Mutations in a minibinder against a bacterial nuclear transport factor 2 family protein

The target is a bacterial protein of the nuclear transport factor 2 family.

Target sequence: MTALDDLLATEAIRLLKARYFRAMDTKDWNLLADVFCEDAFCDYTQAMTDPATPPPSGAAQAEGEHLLQGRAAIIAYISAGLTPLRSVHQGFMPEITVTGPDTASAIWPMADRLTLPPDSPVAEIHGYGHYHETYRKVAGQWKIATLRLTRLRVAHVPG

Starting minibinder sequence: GKSEEEKKEIEEKVKKIAELMEEFKPDTLKLVKEYLEKHKKAKTPEEKDKLLEAFGKDLRKIQGGSINPIMKYLLIFTLSQLN

Here is the predicted structure of the unmutated complex.
Amino acid sequence: MTALDDLLATEAIRLLKARYFRAMDTKDWNLLADVFCEDAFCDYTQAMTDPATPPPSGAAQAEGEHLLQGRAAIIAYISAGLTPLRSVHQGFMPEITVTGPDTASAIWPMADRLTLPPDSPVAEIHGYGHYHETYRKVAGQWKIATLRLTRLRVAHVPG
Amino acid sequence: GKSEEEKKEIEEKVKKIAELMEEFKPDTLKLVKEYLEKHKKAKTPEEKDKLLEAFGKDLRKIQGGSINPIMKYLLIFTLSQLN
């Protein structure tokens, strides 16, 4: 592999992740589905948890609900959660490593802001952390193969 | 612990969350009321933890695979503030 091939893959992966963020925040579920491998896996078990305030015992037993296998399950999970909300998800300068001609990994610093429906006792949820991702090139197109969201901070803004 | 005023505020938040969730699935508020009654009788942190764990399982049964994961998280987190 050449340095040019690595740069082209890196740029394609940046564009892929940009589409991921836009699809979620505009609720374009067809676009969101297109960024994932058919057999993709997502780990959202930490998505709502501030590391300084561990979840209560009842929440911990539900971790399997936040492990999503397959593109259809991932889209169902994300759309169920975000449809009633207004969301902004933003990524920042990534660390992207091309690991083979059709494989790569990345770490994305990220922040999100969720606005809950009117009359909700929590008005907003603010999260800060990292996406840990792997990618595969499928039929000439880079796709997300695995995704894990980790948190540095999750804060609630009261209603 | 928490004052009676603080407990009432938490209970109102939980009922509001449950009402928002019932738009999609029935019986969430009923489950919350049953939990609150059992919680009043619980004596130890271990008993309270087991009640909250059972509540999470029961909520999953009512809501099934279409549960809103964010609203479920918020409900369980808010209930835990009573412990």

All structures and binding outcomes described here are computational predictions, not measurements.

The first candidate introduces p.Leu20Asn + p.Phe77Leu into the starting binder, and the modelled interface improves. In helix 1, residue 20 exchanges target Ser120 for Pro117; in helix 4, residue 77 exchanges target His156 for Pro56. Binder Asp49 and Leu52 also gain contact with the target loop around Gly58. Neither mutation can be credited alone, and the pair becomes the reference against which the next candidate is judged.

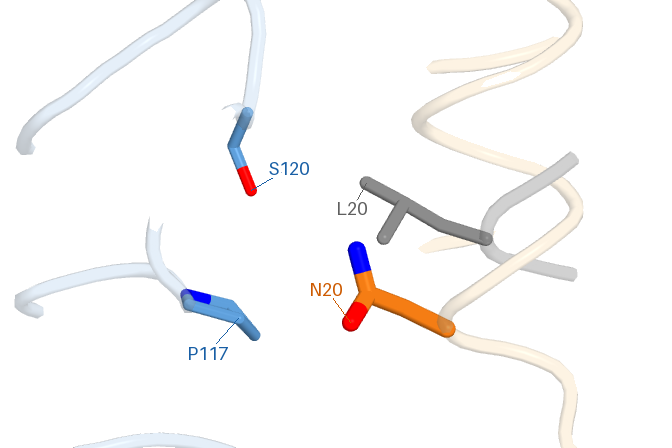
The p.Leu20Asn site with target Pro117 and Ser120, showing the old side chain in gray, the new in orange and target residues in blue. Each close-up shows one of several predicted models, with close polar atoms joined by dashes; the text follows the consensus of the predictions, so the two can differ.

With p.Tyr73His, in helix 4, predicted affinity is higher. Histidine preserves the tyrosine's contact with target Met48 and its hydrogen bond to that residue's backbone, but gives up target His156. The smaller polar ring may fit more comfortably, although no added contact explains the gain. His73 joins the reference.

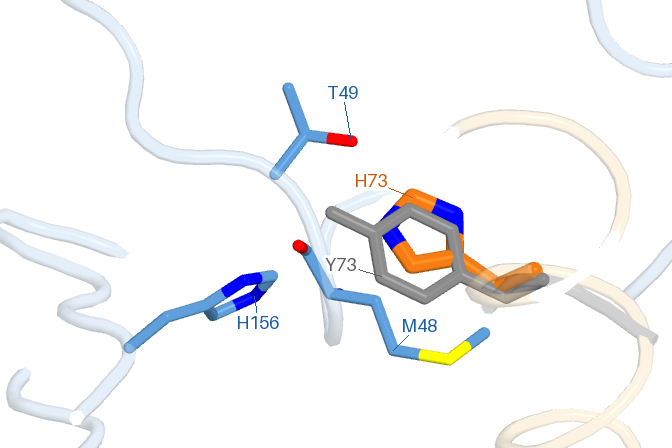
The p.Tyr73His site with target Met48, Thr49 and His156.

The neighboring mutation p.Leu74Met gives a much poorer predicted binder. Leucine rests against target Val122, while methionine reaches both Val122 and Leu116. The extra contact does not account for the outcome, but this hydrophobic patch may prefer a compact, branched side chain to a flexible one. Leu74 stays.

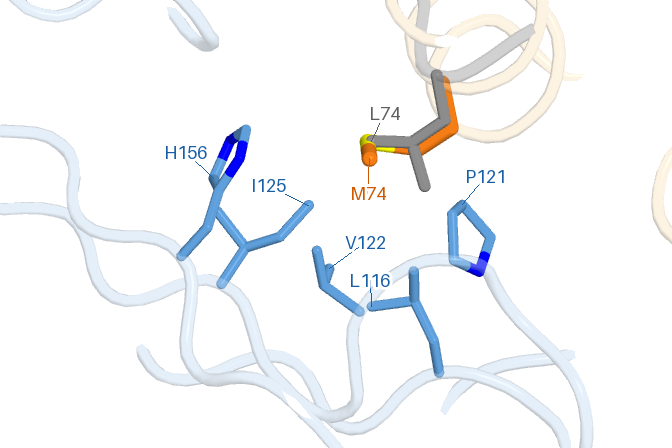
The p.Leu74Met site with target Leu116, Pro121, Val122, Ile125 and His156.

The combination p.Ile17Phe + p.Ile67Gly is computed to be strongly favorable. In helix 1, phenylalanine extends the isoleucine's contact with target Pro121 to Ser120, and aromatic rings generally stack well on proline. Nearby, binder Asn20 gains a hydrogen bond to target Asp119, and binder Met21 meets target Pro117. Loop residue 67 only grazes target Ala80 in either form, though glycine could relax the backbone. Their contributions cannot be separated, and both mutations are carried forward.

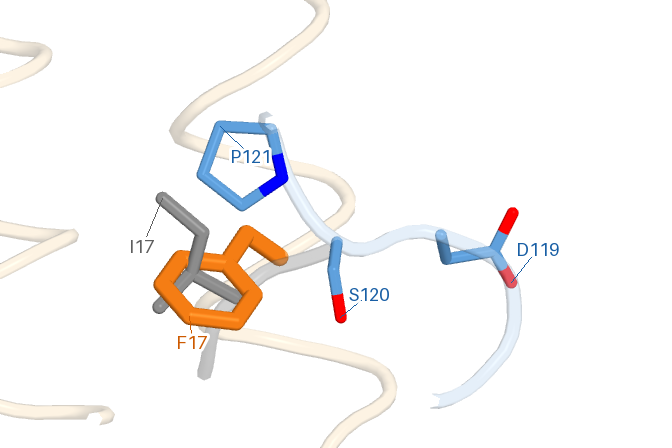
The p.Ile17Phe site with target Asp119, Ser120 and Pro121.

On introducing p.Lys72Asp into helix 4, the modelled interface deteriorates sharply. Lysine forms a salt bridge with target Glu65, whereas aspartate finds no lasting partner. The reversal probably replaces attraction with repulsion, and binder Asn20 and Met21 also lose contacts along the target's Pro117–Asp119 stretch. The reference keeps Lys72.

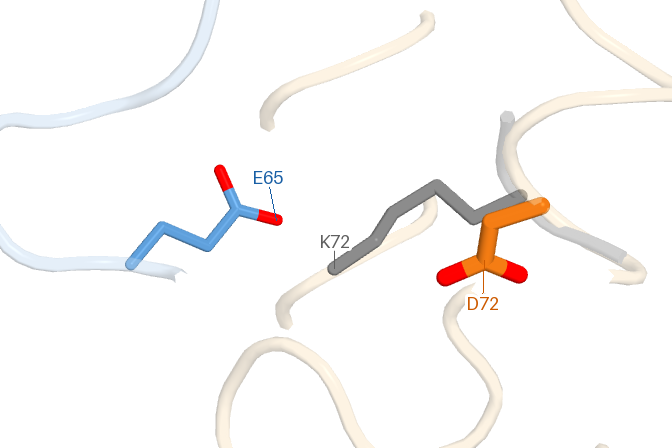
The p.Lys72Asp site with target Glu65.

For p.Leu77Tyr + p.Ser80Tyr, both in helix 4, the predicted effect is negative. Leu77 only skims target Pro55 and His156, while Tyr77 lies against Val122 and His156. Tyr80 adds target Pro55 to the serine's contact with Pro56. However, binder Asp49 loses its hydrogen bond to target Ser57, suggesting that the added bulk displaces this loop. Neither tyrosine is retained.

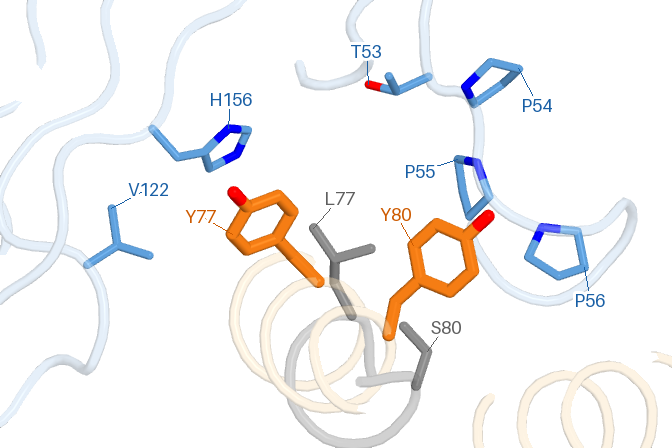
The p.Leu77Tyr and p.Ser80Tyr sites with target Thr53, Pro54, Pro55, Pro56, Val122 and His156.

Predicted affinity is lower with p.Lys8Glu + p.Leu52Ala. Residue 8, in helix 1, has no persistent target contact in either form. In helix 3, Leu52 covers target Gly58 and Ala59, whereas alanine meets Ser57 instead, and the backbone hydrogen bond between binder Glu53 and target Gly58 disappears. Lost support for this loop is the likelier cause, though a charge effect remains possible. The reference is unchanged.

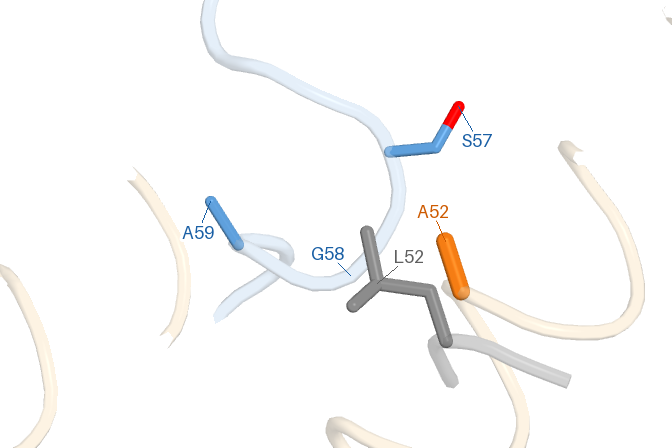
The p.Leu52Ala site with target Ser57, Gly58 and Ala59.

The helix 4 pair p.Met71Ser + p.His73Ile is computed to be highly unfavorable. Methionine spans target Pro84 and Pro117, while the short, polar serine holds neither. Isoleucine keeps the histidine's contact with target Met48 and adds Ala59. Losing the nonpolar bridge between the prolines is a plausible cause, but isoleucine may share responsibility. Both mutations are discarded.

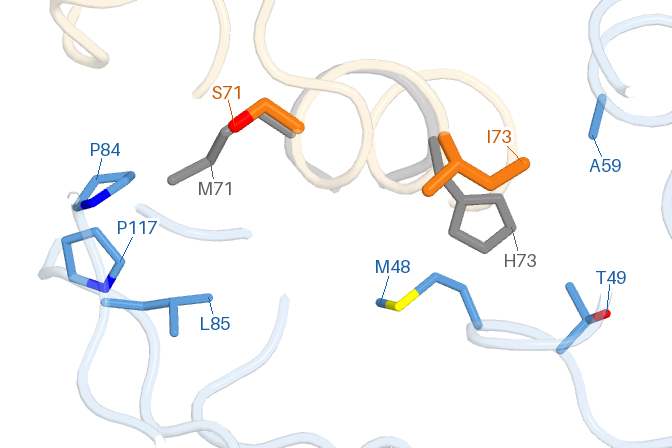
The p.Met71Ser and p.His73Ile sites with target Met48, Thr49, Ala59, Pro84, Leu85 and Pro117.

A far poorer predicted binder results from p.Ser66Trp + p.Pro69Val. Loop residue Ser66 scarcely reaches target Ala80, whereas tryptophan engages target Glu65, Leu68 and Tyr77. At the start of helix 4, Pro69 sits against target Tyr77, Ala80 and Gly81; valine keeps only Tyr77 and picks up His66. Binder Leu52 also leaves target Gly58 and Ala59, so the tryptophan's contacts may come at the price of a shifted fit. The pair is not adopted.

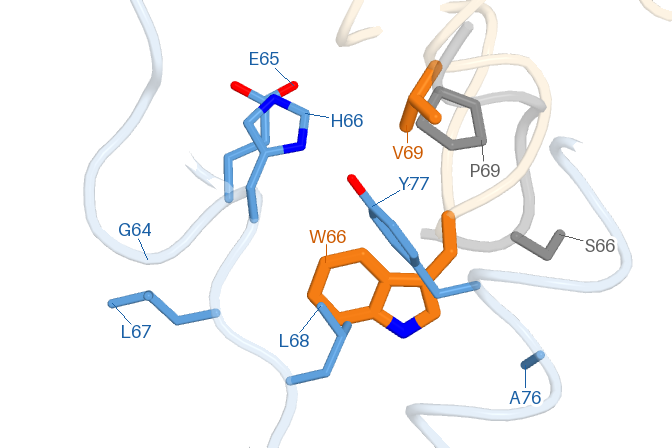
The p.Ser66Trp and p.Pro69Val sites with target Gly64, Glu65, His66, Leu67, Leu68, Ala76 and Tyr77.

The modelled interface deteriorates with p.Asp49Lys + p.Arg60Gln, both in helix 3. Aspartate hydrogen-bonds to target Ser57 and the Gly58 backbone, while lysine retains Ser57 through its own backbone but loses Gly58. Arginine contacts target Ala62 and forms a salt bridge with Glu65, which neutral glutamine merely brushes. Either loss could matter, and the reference stands.

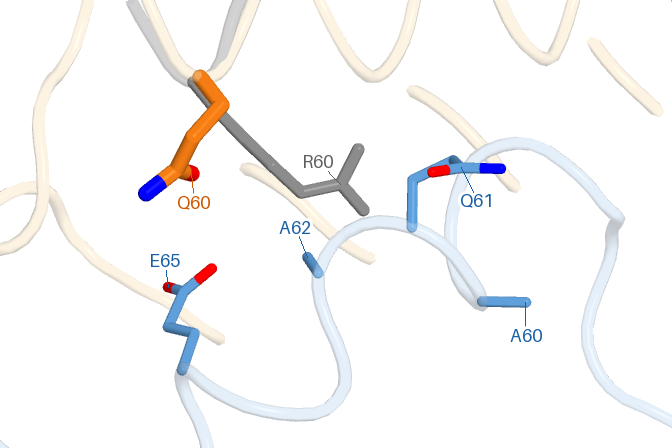
The p.Arg60Gln site with target Ala60, Gln61, Ala62 and Glu65.

The predicted effect of p.Asn68Phe + p.His73Tyr is strongly negative. From the loop before helix 4, Asn68 hydrogen-bonds to the backbone of target Ala80 and Gly81. Phenylalanine cannot do so and hardly meets Ala80. Residue 73 stays against target Met48, but reverts to the side chain that fared less well earlier, so both mutations may contribute. Neither is kept.

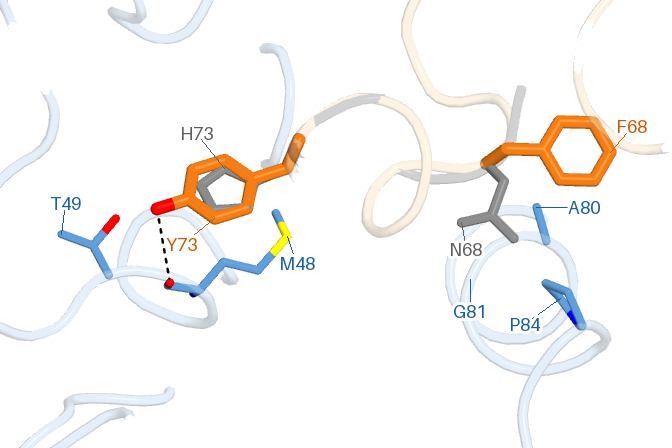
The p.Asn68Phe and p.His73Tyr sites with target Met48, Thr49, Ala80, Gly81 and Pro84.

With p.Asn68Tyr alone, predicted affinity is lower. The asparagine's hydrogen bonds give way to glancing contact with target Ala80 and Pro84. Tyrosine has a hydroxyl, but it presumably lies too far out to serve the same backbone groups. Asn68 remains.

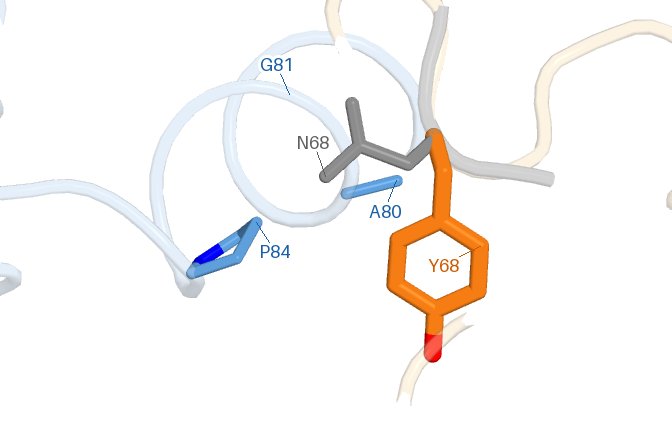
The p.Asn68Tyr site with target Ala80, Gly81 and Pro84.

The candidate carrying p.Met21His + p.His73Lys is a poorer predicted binder. In the loop after helix 1, histidine keeps the methionine's contact with target Pro117 but not Asp119. Lys73 still meets target Met48, adding His66 and a hydrogen bond to the Thr45 backbone, while binder Leu74 loses target Ile125. The gains apparently fail to offset the disturbed packing, and the pair is set aside.

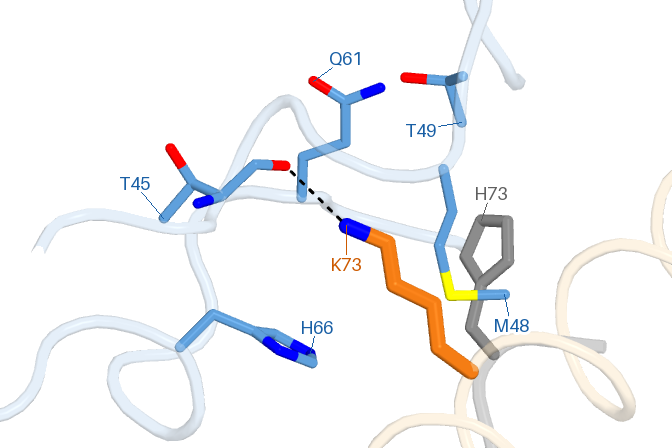
The p.His73Lys site with target Thr45, Met48, Thr49, Gln61 and His66.

Combining p.Phe17Met + p.Asp49Lys is computed to be unfavorable. Methionine keeps target Pro121 but loses the phenylalanine's contact with Ser120, and binder Asn20 no longer bonds to target Asp119. Lys49 only skirts target Ser57 and Gly58, to which aspartate hydrogen-bonds. Both candidates containing Lys49 thus fall behind, though neither isolates it. Phe17 and Asp49 are retained.

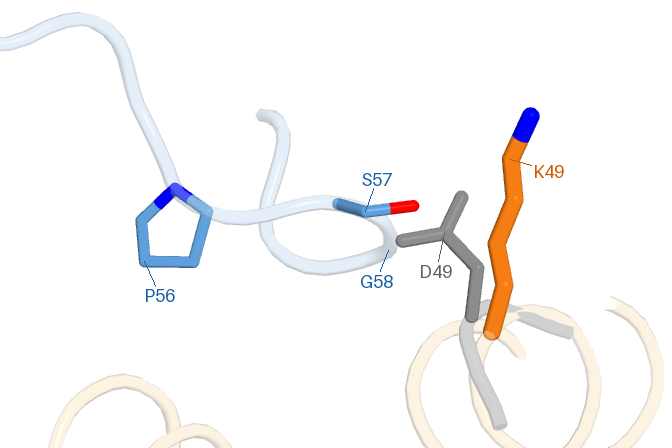
The p.Asp49Lys site with target Pro56, Ser57 and Gly58.

Under p.Asn68Gln, the modelled interface deteriorates markedly. Glutamine offers the same amide on a slightly longer side chain, yet loses the hydrogen bonds to target Ala80 and Gly81 and makes only faint contact with Ala80. Together with the aromatic variants, this suggests that the site needs asparagine's exact reach as well as its polarity. The mutation is rejected.

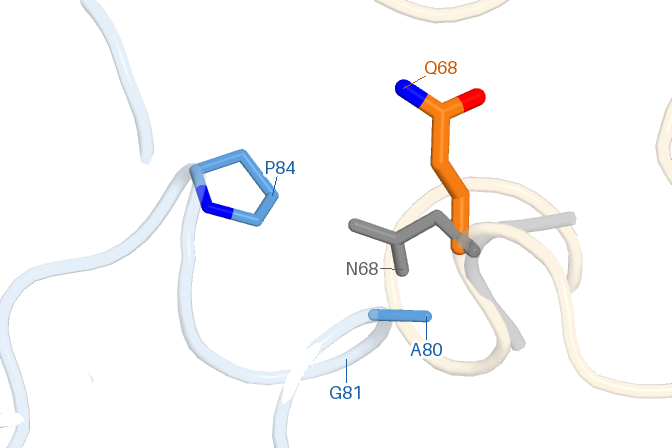
The p.Asn68Gln site with target Ala80, Gly81 and Pro84.

For p.Pro69Lys, the predicted effect is negative. Like valine, lysine contacts target His66 and Tyr77 while abandoning Ala80 and Gly81. Proline's rigid ring probably both fits these small residues and sets the start of helix 4, positioning binder Asn68. Pro69 is preserved.

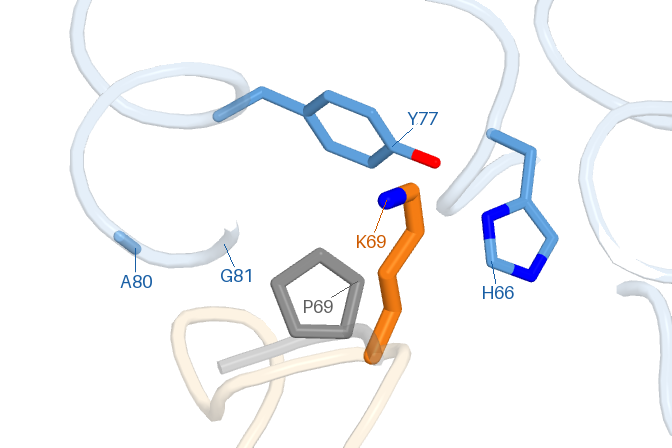
The p.Pro69Lys site with target His66, Tyr77, Ala80 and Gly81.

The best design overall is therefore the fourth candidate, carrying p.Ile17Phe + p.Leu20Asn + p.Ile67Gly + p.Tyr73His + p.Phe77Leu. It is a far better predicted binder than the starting design, and its interface is modelled with confidence.

Final minibinder sequence: GKSEEEKKEIEEKVKKFAENMEEFKPDTLKLVKEYLEKHKKAKTPEEKDKLLEAFGKDLRKIQGGSGNPIMKHLLILTLSQLN

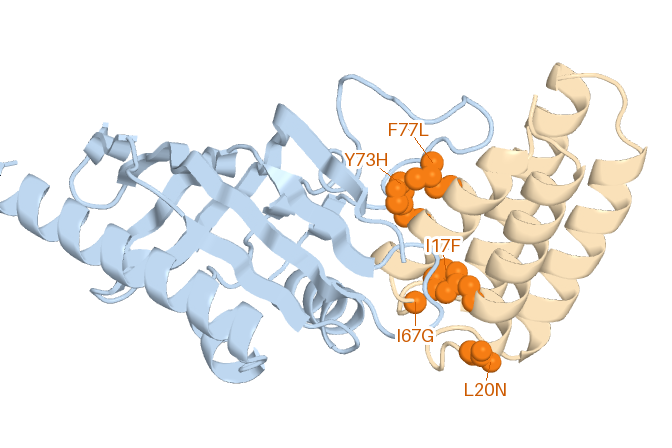
The final complex, with the target in pale blue, the binder in pale orange and side chains that differ from the start as orange spheres.

The predictions favor a binder anchored by helix 4 and the loop before it. Single mutations support a short amide, Asn68, and a rigid Pro69 against target Ala80 and Gly81; a positive Lys72 facing target Glu65; histidine rather than tyrosine at 73, beside target Met48; and a branched Leu74 on target Leu116, Val122 and Ile125.

With less certainty, since the evidence comes from paired mutations, they favor aromatic Phe17, polar Asn20 and nonpolar Met21 along the target's Pro117–Pro121 loop, with flexible Gly67 in the binder's own loop and Met71 bridging target Pro84 and Pro117. In helix 3, they favor hydrogen-bonding Asp49 and hydrophobic Leu52 along target Ser57–Ala59, and a positive Arg60 near target Glu65.

The changes predicted to be worth avoiding are an acid at binder position 72, longer side chains at 68, replacement of Pro69, methionine at 74 and tyrosines at 77 and 80 together. Across these models, extra contacts seldom compensate for disturbing the hydrogen bonds and close fits already in place.